A lone tryptophan lies among leucines, alanines and charged side chains on a largely helical face of the target, the pentacotripeptide-repeat region of a PRORP domain-containing protein from Selaginella moellendorffii. A 91-residue minibinder meets this face with its second and third helices. All structures and binding effects described here are predicted by computation, and none has been measured.

Target sequence: MEERNLVSWIAMLTAYSRNGHIREAKTLFLRMPGHNVDSWNAMLAALLHGGRSLDAIDLFFALPAMAIDPRDTSFSCVLAACSRVGDFSRARACFRSMTVDYALQPTRQHHCCVIDALGRAKYLAGARDLLESMPFVPDPLDWRCLGAIAII

Starting binder: SLMKKAERLLDKIKRLAKTKDISRRVRRKVRGLEFLVRFAKDVADDSADDEEDANEAARFAMETLLNIYDDENPDDDDDDDEVRALKRLVA

Predicted starting complex, target first:
């Protein structure tokens, strides 16, 4: 019953997120009759895409208070937010938590977000080590991120 | 108002957390609660002309706080009069 009702709420929340209506998305989120990881991910995405990266990070770290386990999408949002603000410390903690706390496999996108956060925080050796050790073939965008930070 | 009552309950929870030898898990929960109450308060303040939306934001904050209080204090016999009154208010 509640899951069927939540699908319509989440669809509406996602629509507000895609159209940049952050204030409306926040109000809708609070009015929902219940919350699950999908509703939280939709709100995280709304904050991230609305330029509210610090709020997205804070909302992600509120998940334990609601006893909701994050998924790959949850980590995609928080790591992207950390990358945008250059918060290396939280990016590293979230990346470690994926495997240690939740047994999730980091994707290429997750690795790239942490590399970018390290580069923005001027930890170039750490960023290079992560790029060289990741289980993916590096693409030109990965190397460009390191080069751009070094030029600055 | 219900938002003021939620803010007072948050302060009570923070005081209780400070008087204990608290784990990293509990510290993270308290930080999360602080954010969720602020998140709800921002919506309530933005909805000053819409009493229904402001009340729903306050209700969210209060329910979130009471749920976490119950998780950390599962024996209802230990609830004081204020907590029991708040639980009845949001029920």
């Amino acid at each position: 019953m509640e899951e069927r009702n939540l699908v319509s709420w989440i669809a509406m929340l996602t629509a507000y997120s895609r159209n940049g209506h952050i204030r409306e998305a926040k109000t809708l989120f609070l009015r929902m009759p219940g919350h699950n990881v999908d509703s939280w991910n939709a709100m995280l995405a709304a904050l991230l895409h609305g330029g509210r990266s610090l709020d997205a990070i804070d909302l992600f770290f509120a998940l334990p208070a609601m006893a909701i386990d994050p998924r790959d999408t949850s980590f995609s949002c928080v790591l992207a937010a950390c990358s945008r603000v250059g918060d290396f410390s939280r990016a590293r903690a979230c990346f470690r938590s994926m495997t240690v706390d939740y047994a999730l496999q980091p994707t290429r996108q997750h690795h790239c977000c942490v590399i970018d956060a390290l580069g923005r925080a001027k930890y170039l050796a750490g960023a290079r080590d992560l790029l060289e050790s990741m289980p993916f073939v590096p693409d030109p965008l990965d190397w460009r991120c390191l080069g751009a930070i070094a030029i600055i | 108002s219900l938002m003021k009552k939620a803010e007072r309950l948050l302060d009570k929870i923070k005081r209780l957390a400070k008087t204990k030898d608290i784990s990293r898990r509990v510290r993270r929960k308290v930080r999360g609660l602080e954010f969720l109450v602020r998140f709800a308060k921002d919506v309530a303040d933005d909805s000053a002309d819409d009493e229904e939306d402001a009340n729903e934001a306050a209700r969210f904050a209060m329910e979130t706080l009471l749920n976490i209080y119950d998780d950390e204090n599962p024996d209802d016999d230990d609830d004081d009069d204020e907590v029991r009154a708040l639980k009845r208010l949001v029920a």

Each mutant is made from, and compared with, the best design so far, called the parent.

Q: In the binder's third helix, Phe60 rests against target Leu30 and His35. What does Phe60→Met do?

A: Predicted affinity decreases sharply, and the mutant cannot be placed reliably on the target. Methionine is also hydrophobic, but a flexible chain is probably a poor substitute for a broad, rigid ring here.

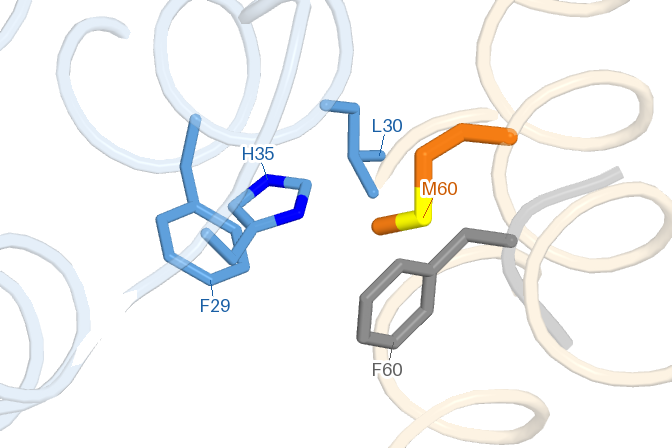
Binder Phe60→Met near target Phe29, Leu30 and His35, with the old side chain gray, the new one orange and target residues blue. Dashes in these pictures mark polar contacts in a single prediction; the description keeps to bonds found in a majority of the models.

Q: Binder Gly32, in the second helix, grazes target Ala62, and binder Ala57, in the third, grazes target Leu30. How do Gly32→Ser and Ala57→Ile fare together?

A: The mutant is predicted to bind much more weakly, with no dependable binding arrangement. Both swaps enlarge small residues near the target, so crowding is plausible, though either could be responsible.

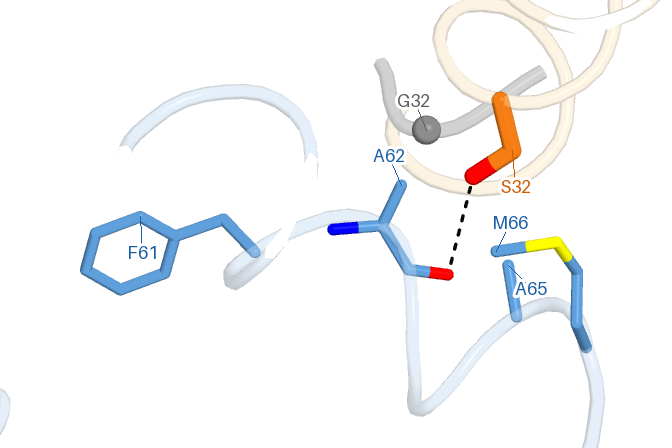
Binder Gly32→Ser near target Phe61, Ala62, Ala65 and Met66.

Q: Binder Phe35, in the second helix, lies against target Asp58 and Leu59. What follows from Phe35→His?

A: Predicted affinity increases, and this mutant becomes the parent. The histidine hydrogen-bonds to target Asp58 and nestles against Phe61 and Ala62. It probably suits the spot because it keeps a flat ring while offering the carboxylate a polar partner. Other contacts shift too: binder Arg24 and Arg28 reach target Asp101, while binder Glu52 loses its salt bridge to target Arg31.

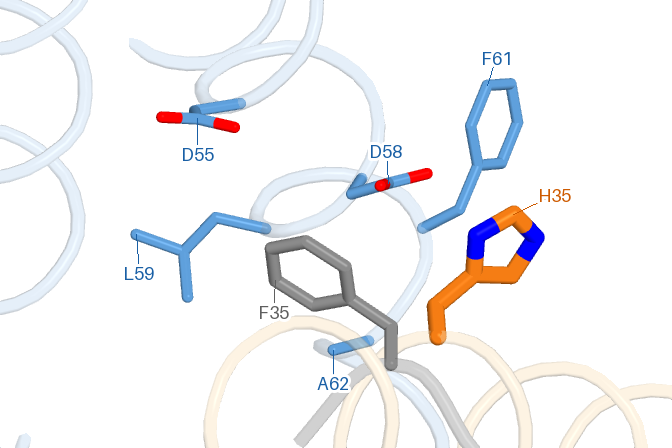
Binder Phe35→His among target Asp58, Leu59, Phe61 and Ala62.

Q: One turn along, binder Phe39 contacts target Lys26, Leu30 and Leu59. What is the effect of Phe39→Asp?

A: There is a large decrease in predicted affinity, and the binder's position becomes uncertain. Although a target lysine is nearby, the swap likely strips cover from the leucines and puts a charge in greasy surroundings.

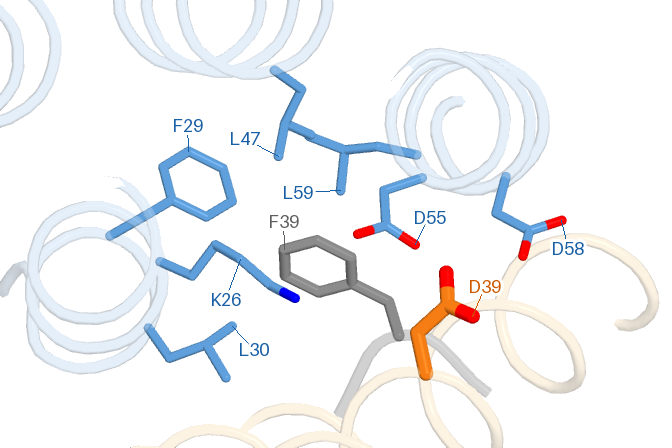
Binder Phe39→Asp, laid onto the parent's pose, with target Lys26, Leu30, Asp55 and Leu59.

Q: At the end of the second helix, binder Asp46 touches target Arg23, with a backbone hydrogen bond, and forms a salt bridge with Lys26. Binder Ala57 skims target Leu30. What about Asp46→Pro with Ala57→Asp?

A: This pair is predicted to bind far more weakly. The proline has no lasting contact with the target, while the new aspartate pairs with target Arg31. Proline may distort the helix end, or the charge may sit badly beside target Leu30. Whichever applies, a new salt bridge does not guarantee a gain.

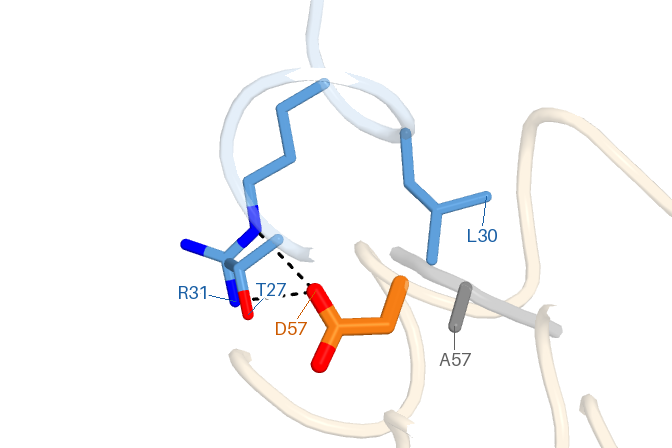
Binder Ala57→Asp near target Thr27, Leu30 and Arg31.

Q: Binder Glu56, in the third helix, leans on target Arg31. Does Glu56→Asp matter?

A: Predicted affinity is essentially unchanged, so the parent stays. The shorter acid keeps the contact and adds a salt bridge to that arginine, perhaps worth little because water competes for exposed charges.

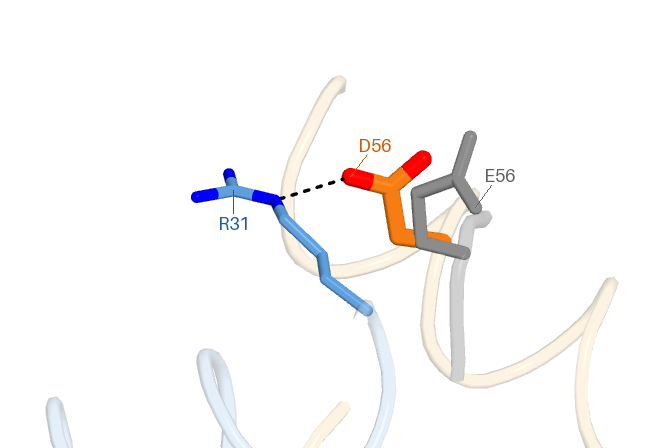
Binder Glu56→Asp beside target Arg31.

Q: Binder Leu36, in the second helix, sits against target Trp40 and Ala62. How does Leu36→Ile compare?

A: The two are predicted to bind about equally, and the swap is not kept. Isoleucine retains both partners and reaches target Met66, but binder His35 loses its hydrogen bond to target Asp58. These small changes may cancel.

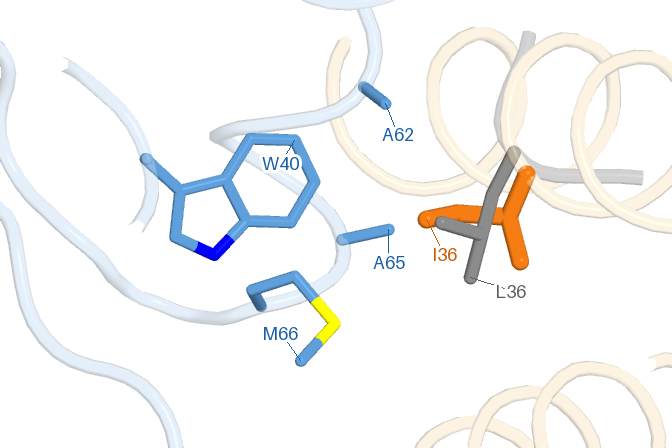
Binder Leu36→Ile near target Trp40, Ala62 and Met66.

Q: Binder Ala40, in the second helix, brushes target Leu30, while binder Phe60 covers target Leu30, His35 and Met66. What comes of Ala40→Gly with Phe60→Leu?

A: Predicted affinity decreases steeply, and no trustworthy complex emerges. As with methionine earlier, a non-aromatic side chain may fail to fill the ring's place. Glycine could also loosen the helix, so the blame cannot be divided.

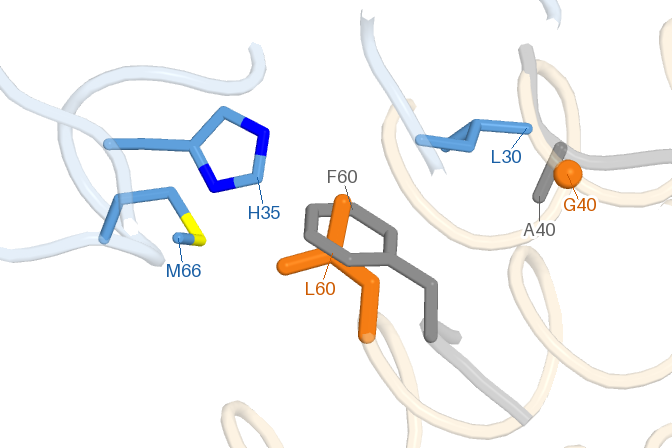
Binder Phe60→Leu and Ala40→Gly with target Leu30, His35 and Met66.

Q: Binder Asp42, in the second helix, lies close to the like charge of target Asp55, and binder Glu56 rests on target Arg31. What happens with Asp42→Arg and Glu56→Asp?

A: The mutant is predicted to bind more tightly, and both swaps pass into the new parent. Binder Arg42 forms salt bridges with target Asp55 and Asp58, and binder Asp56 with target Arg31. Nearby, binder Phe39 gains contact with target Leu47 and Asp55, and binder Asp46 pairs with target Arg52. Since Glu56→Asp alone made little difference, the gain probably comes from turning repulsion into attraction at position 42.

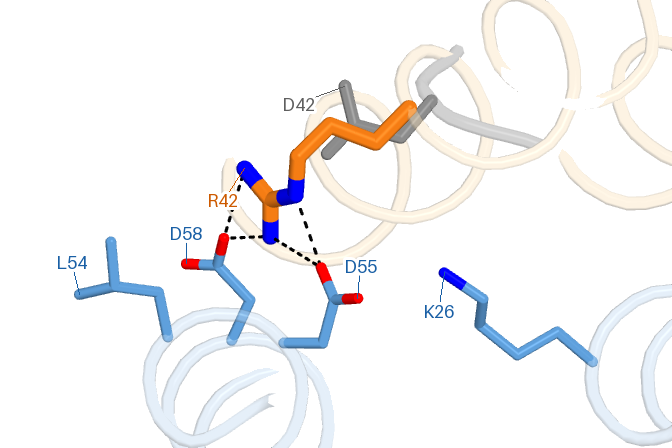
Binder Asp42→Arg near target Lys26, Leu54, Asp55 and Asp58.

Q: Binder Asp46 now engages target Arg23, Lys26 and Arg52. What does Asp46→Gly do?

A: Predicted affinity holds roughly level, and the parent is retained. Glycine keeps none of those contacts, although binder Glu52 regains its salt bridge to target Arg31 and binder Arg42 meets target Leu54. The aspartate appears dispensable, so its loss alone is unlikely to explain the earlier proline-containing mutant.

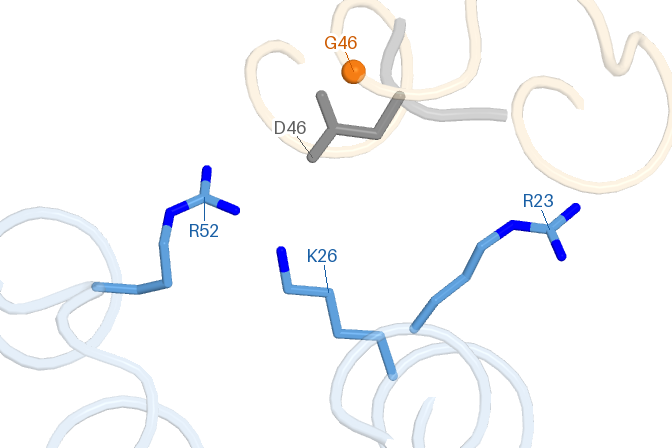
Binder Asp46→Gly with target Arg23, Lys26 and Arg52.

Q: Binder Arg24, in the second helix, only just reaches target Asp101, and binder Phe60 contacts target Leu30, His35 and Met66. How do Arg24→Met and Phe60→Ile perform?

A: Much weaker binding is predicted. The methionine finds no regular partner, and the isoleucine keeps target Leu30 but loses His35 and Met66. Given the other swaps at binder position 60, the missing ring is the likelier cause.

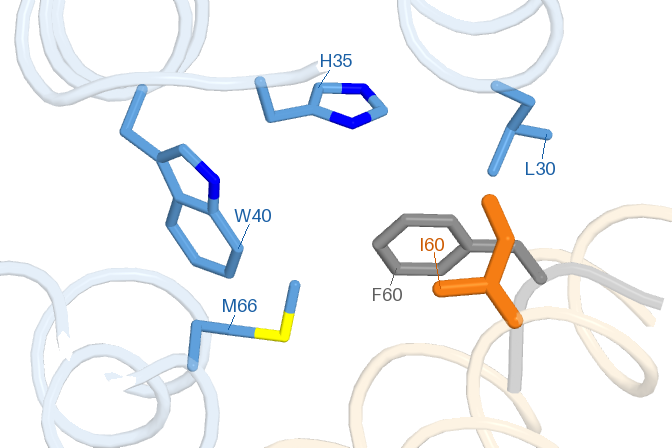
Binder Phe60→Ile near target Leu30, His35, Trp40 and Met66.

Q: Binder Arg42 bridges target Asp55 and Asp58, and binder Ile68, in the third helix, touches target Ala65. What results from Arg42→Tyr with Ile68→Glu?

A: Predicted affinity decreases greatly. The tyrosine merely brushes the aspartates, and the glutamate makes no sustained contact. Charge pairing and a hydrophobic contact disappear together, and both losses may contribute.

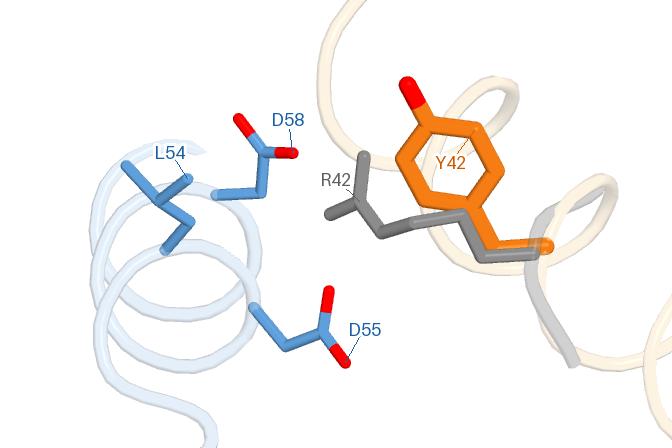
Binder Arg42→Tyr beside target Leu54, Asp55 and Asp58.

Q: Binder Arg42 pairs with target Asp55 and Asp58, and binder Asp46 with target Arg23, Lys26 and Arg52. What is the effect of Arg42→Leu with Asp46→Asn?

A: The mutant is predicted to bind more weakly. The leucine only skims target Asp55, the asparagine only skims target Arg23, and binder Phe39 loses target Leu47 and Asp55. Because glycine was tolerated at position 46, removing the arginine's positive charge is the more probable cause.

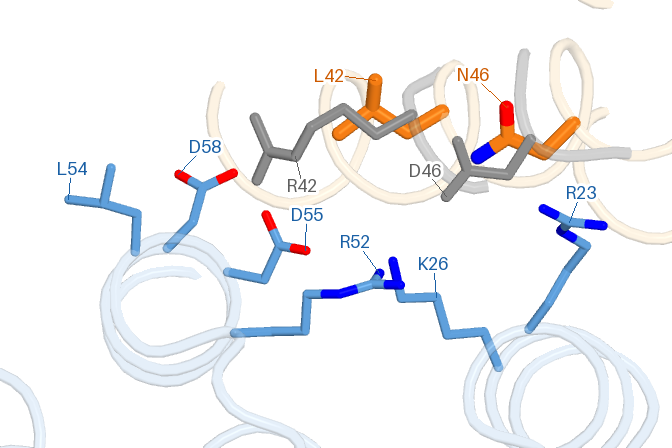
Binder Asp46→Asn and Arg42→Leu with target Arg23, Lys26, Arg52, Asp55 and Asp58.

Q: Binder Leu36 rests on target Ala62, and binder Ile68 on target Ala65. How does Leu36→Met with Ile68→Tyr turn out?

A: Predicted affinity hardly moves, and neither swap is kept. The methionine grazes target Ala62 and the tyrosine has no consistent partner, while binder Arg28 settles against target Tyr102 and binder Lys29 against target Pro64. Both swapped positions seem fairly tolerant, though the new contacts may mask a cost.

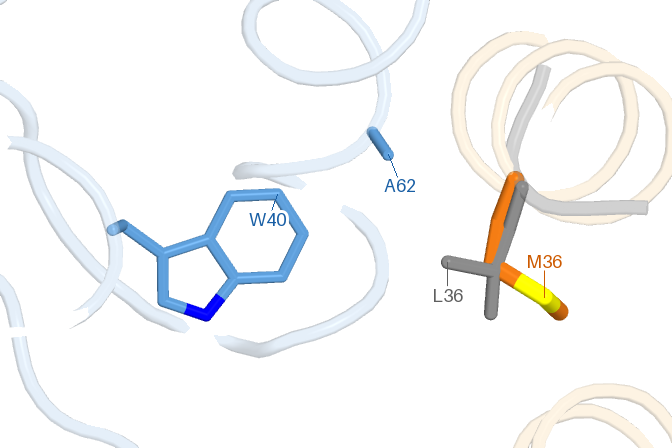
Binder Leu36→Met near target Trp40 and Ala62.

Q: Binder Arg28, in the second helix, hydrogen-bonds to target Tyr102, and binder Thr64, in the third, lightly touches target Ala65 and Met66. What do Arg28→Ala and Thr64→Ala do?

A: The mutant is predicted to bind about as tightly as the parent, which stays. The alanines make only glancing contact, with target Pro64 and Met66 respectively, and binder Phe60 reaches target Trp40. The lost hydrogen bond, at the rim of the site, apparently contributes little.

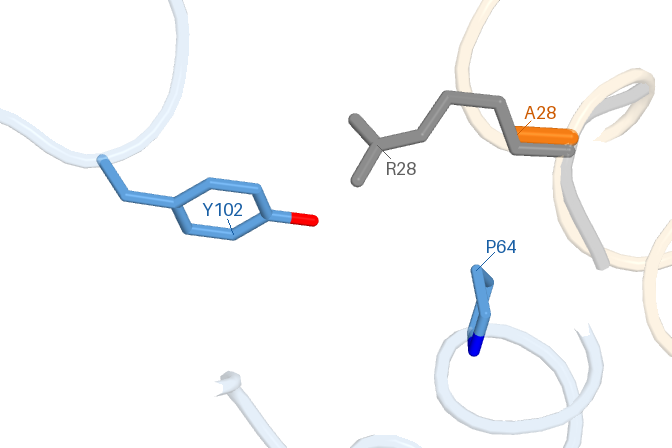
Binder Arg28→Ala near target Pro64 and Tyr102.

Q: Binder Arg24 grazes target Asp101, and binder Val43, in the second helix, lies against target Lys26 and Leu30. What follows from Arg24→His with Val43→Tyr?

A: No clear change in affinity is predicted, so the parent stands. The histidine has no stable contact. The tyrosine keeps valine's partners and hydrogen-bonds to target Thr27, but binder Phe39 loses target Lys26 and Leu47, so the extra bulk may simply trade one contact for another.

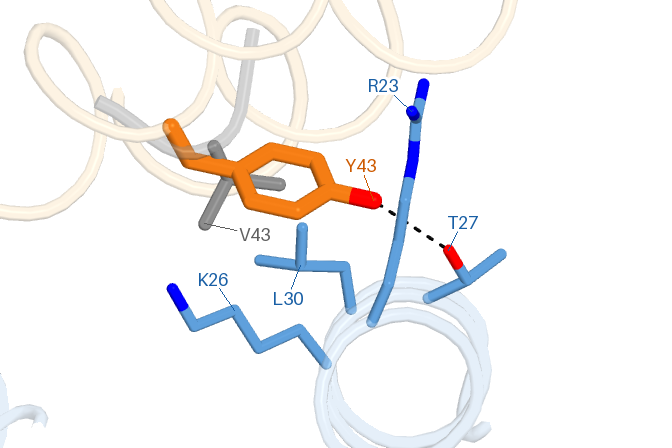
Binder Val43→Tyr with target Arg23, Lys26, Thr27 and Leu30.

The best design overall carries Phe35→His, Asp42→Arg and Glu56→Asp. It is predicted to bind far more tightly than the starting binder, with a confidently modelled interface.

Final binder: SLMKKAERLLDKIKRLAKTKDISRRVRRKVRGLEHLVRFAKRVADDSADDEEDANDAARFAMETLLNIYDDENPDDDDDDDEVRALKRLVA

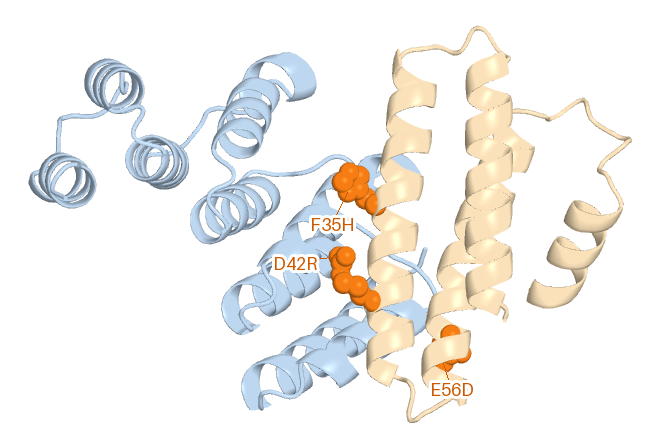
The final complex, with the target pale blue, the binder pale orange and side chains that differ from the start as orange spheres.

For this target, the predictions favor a hydrophobic center with matched polar groups beside it. Binder Phe39 and Phe60 carry that center around target Leu30, the first extending to Leu47 and Leu59, the second to His35 and Met66. At the target's acidic patch, they favor histidine at binder position 35, hydrogen-bonding to Asp58, and arginine at 42, pairing with Asp55 and Asp58. Either acid serves at binder position 56, facing target Arg31.

Binder positions 24, 28, 36, 43, 46, 64 and 68 each accept some change with little predicted effect, though several were tested only in pairs. The predictions argue against an acid at binder position 39, a non-aromatic residue at 60, and an acidic or neutral one at 42. With less certainty, since these swaps never came alone, they also discourage enlarging binder Gly32 or Ala57, or introducing glycine at 40, proline at 46 or glutamate at 68.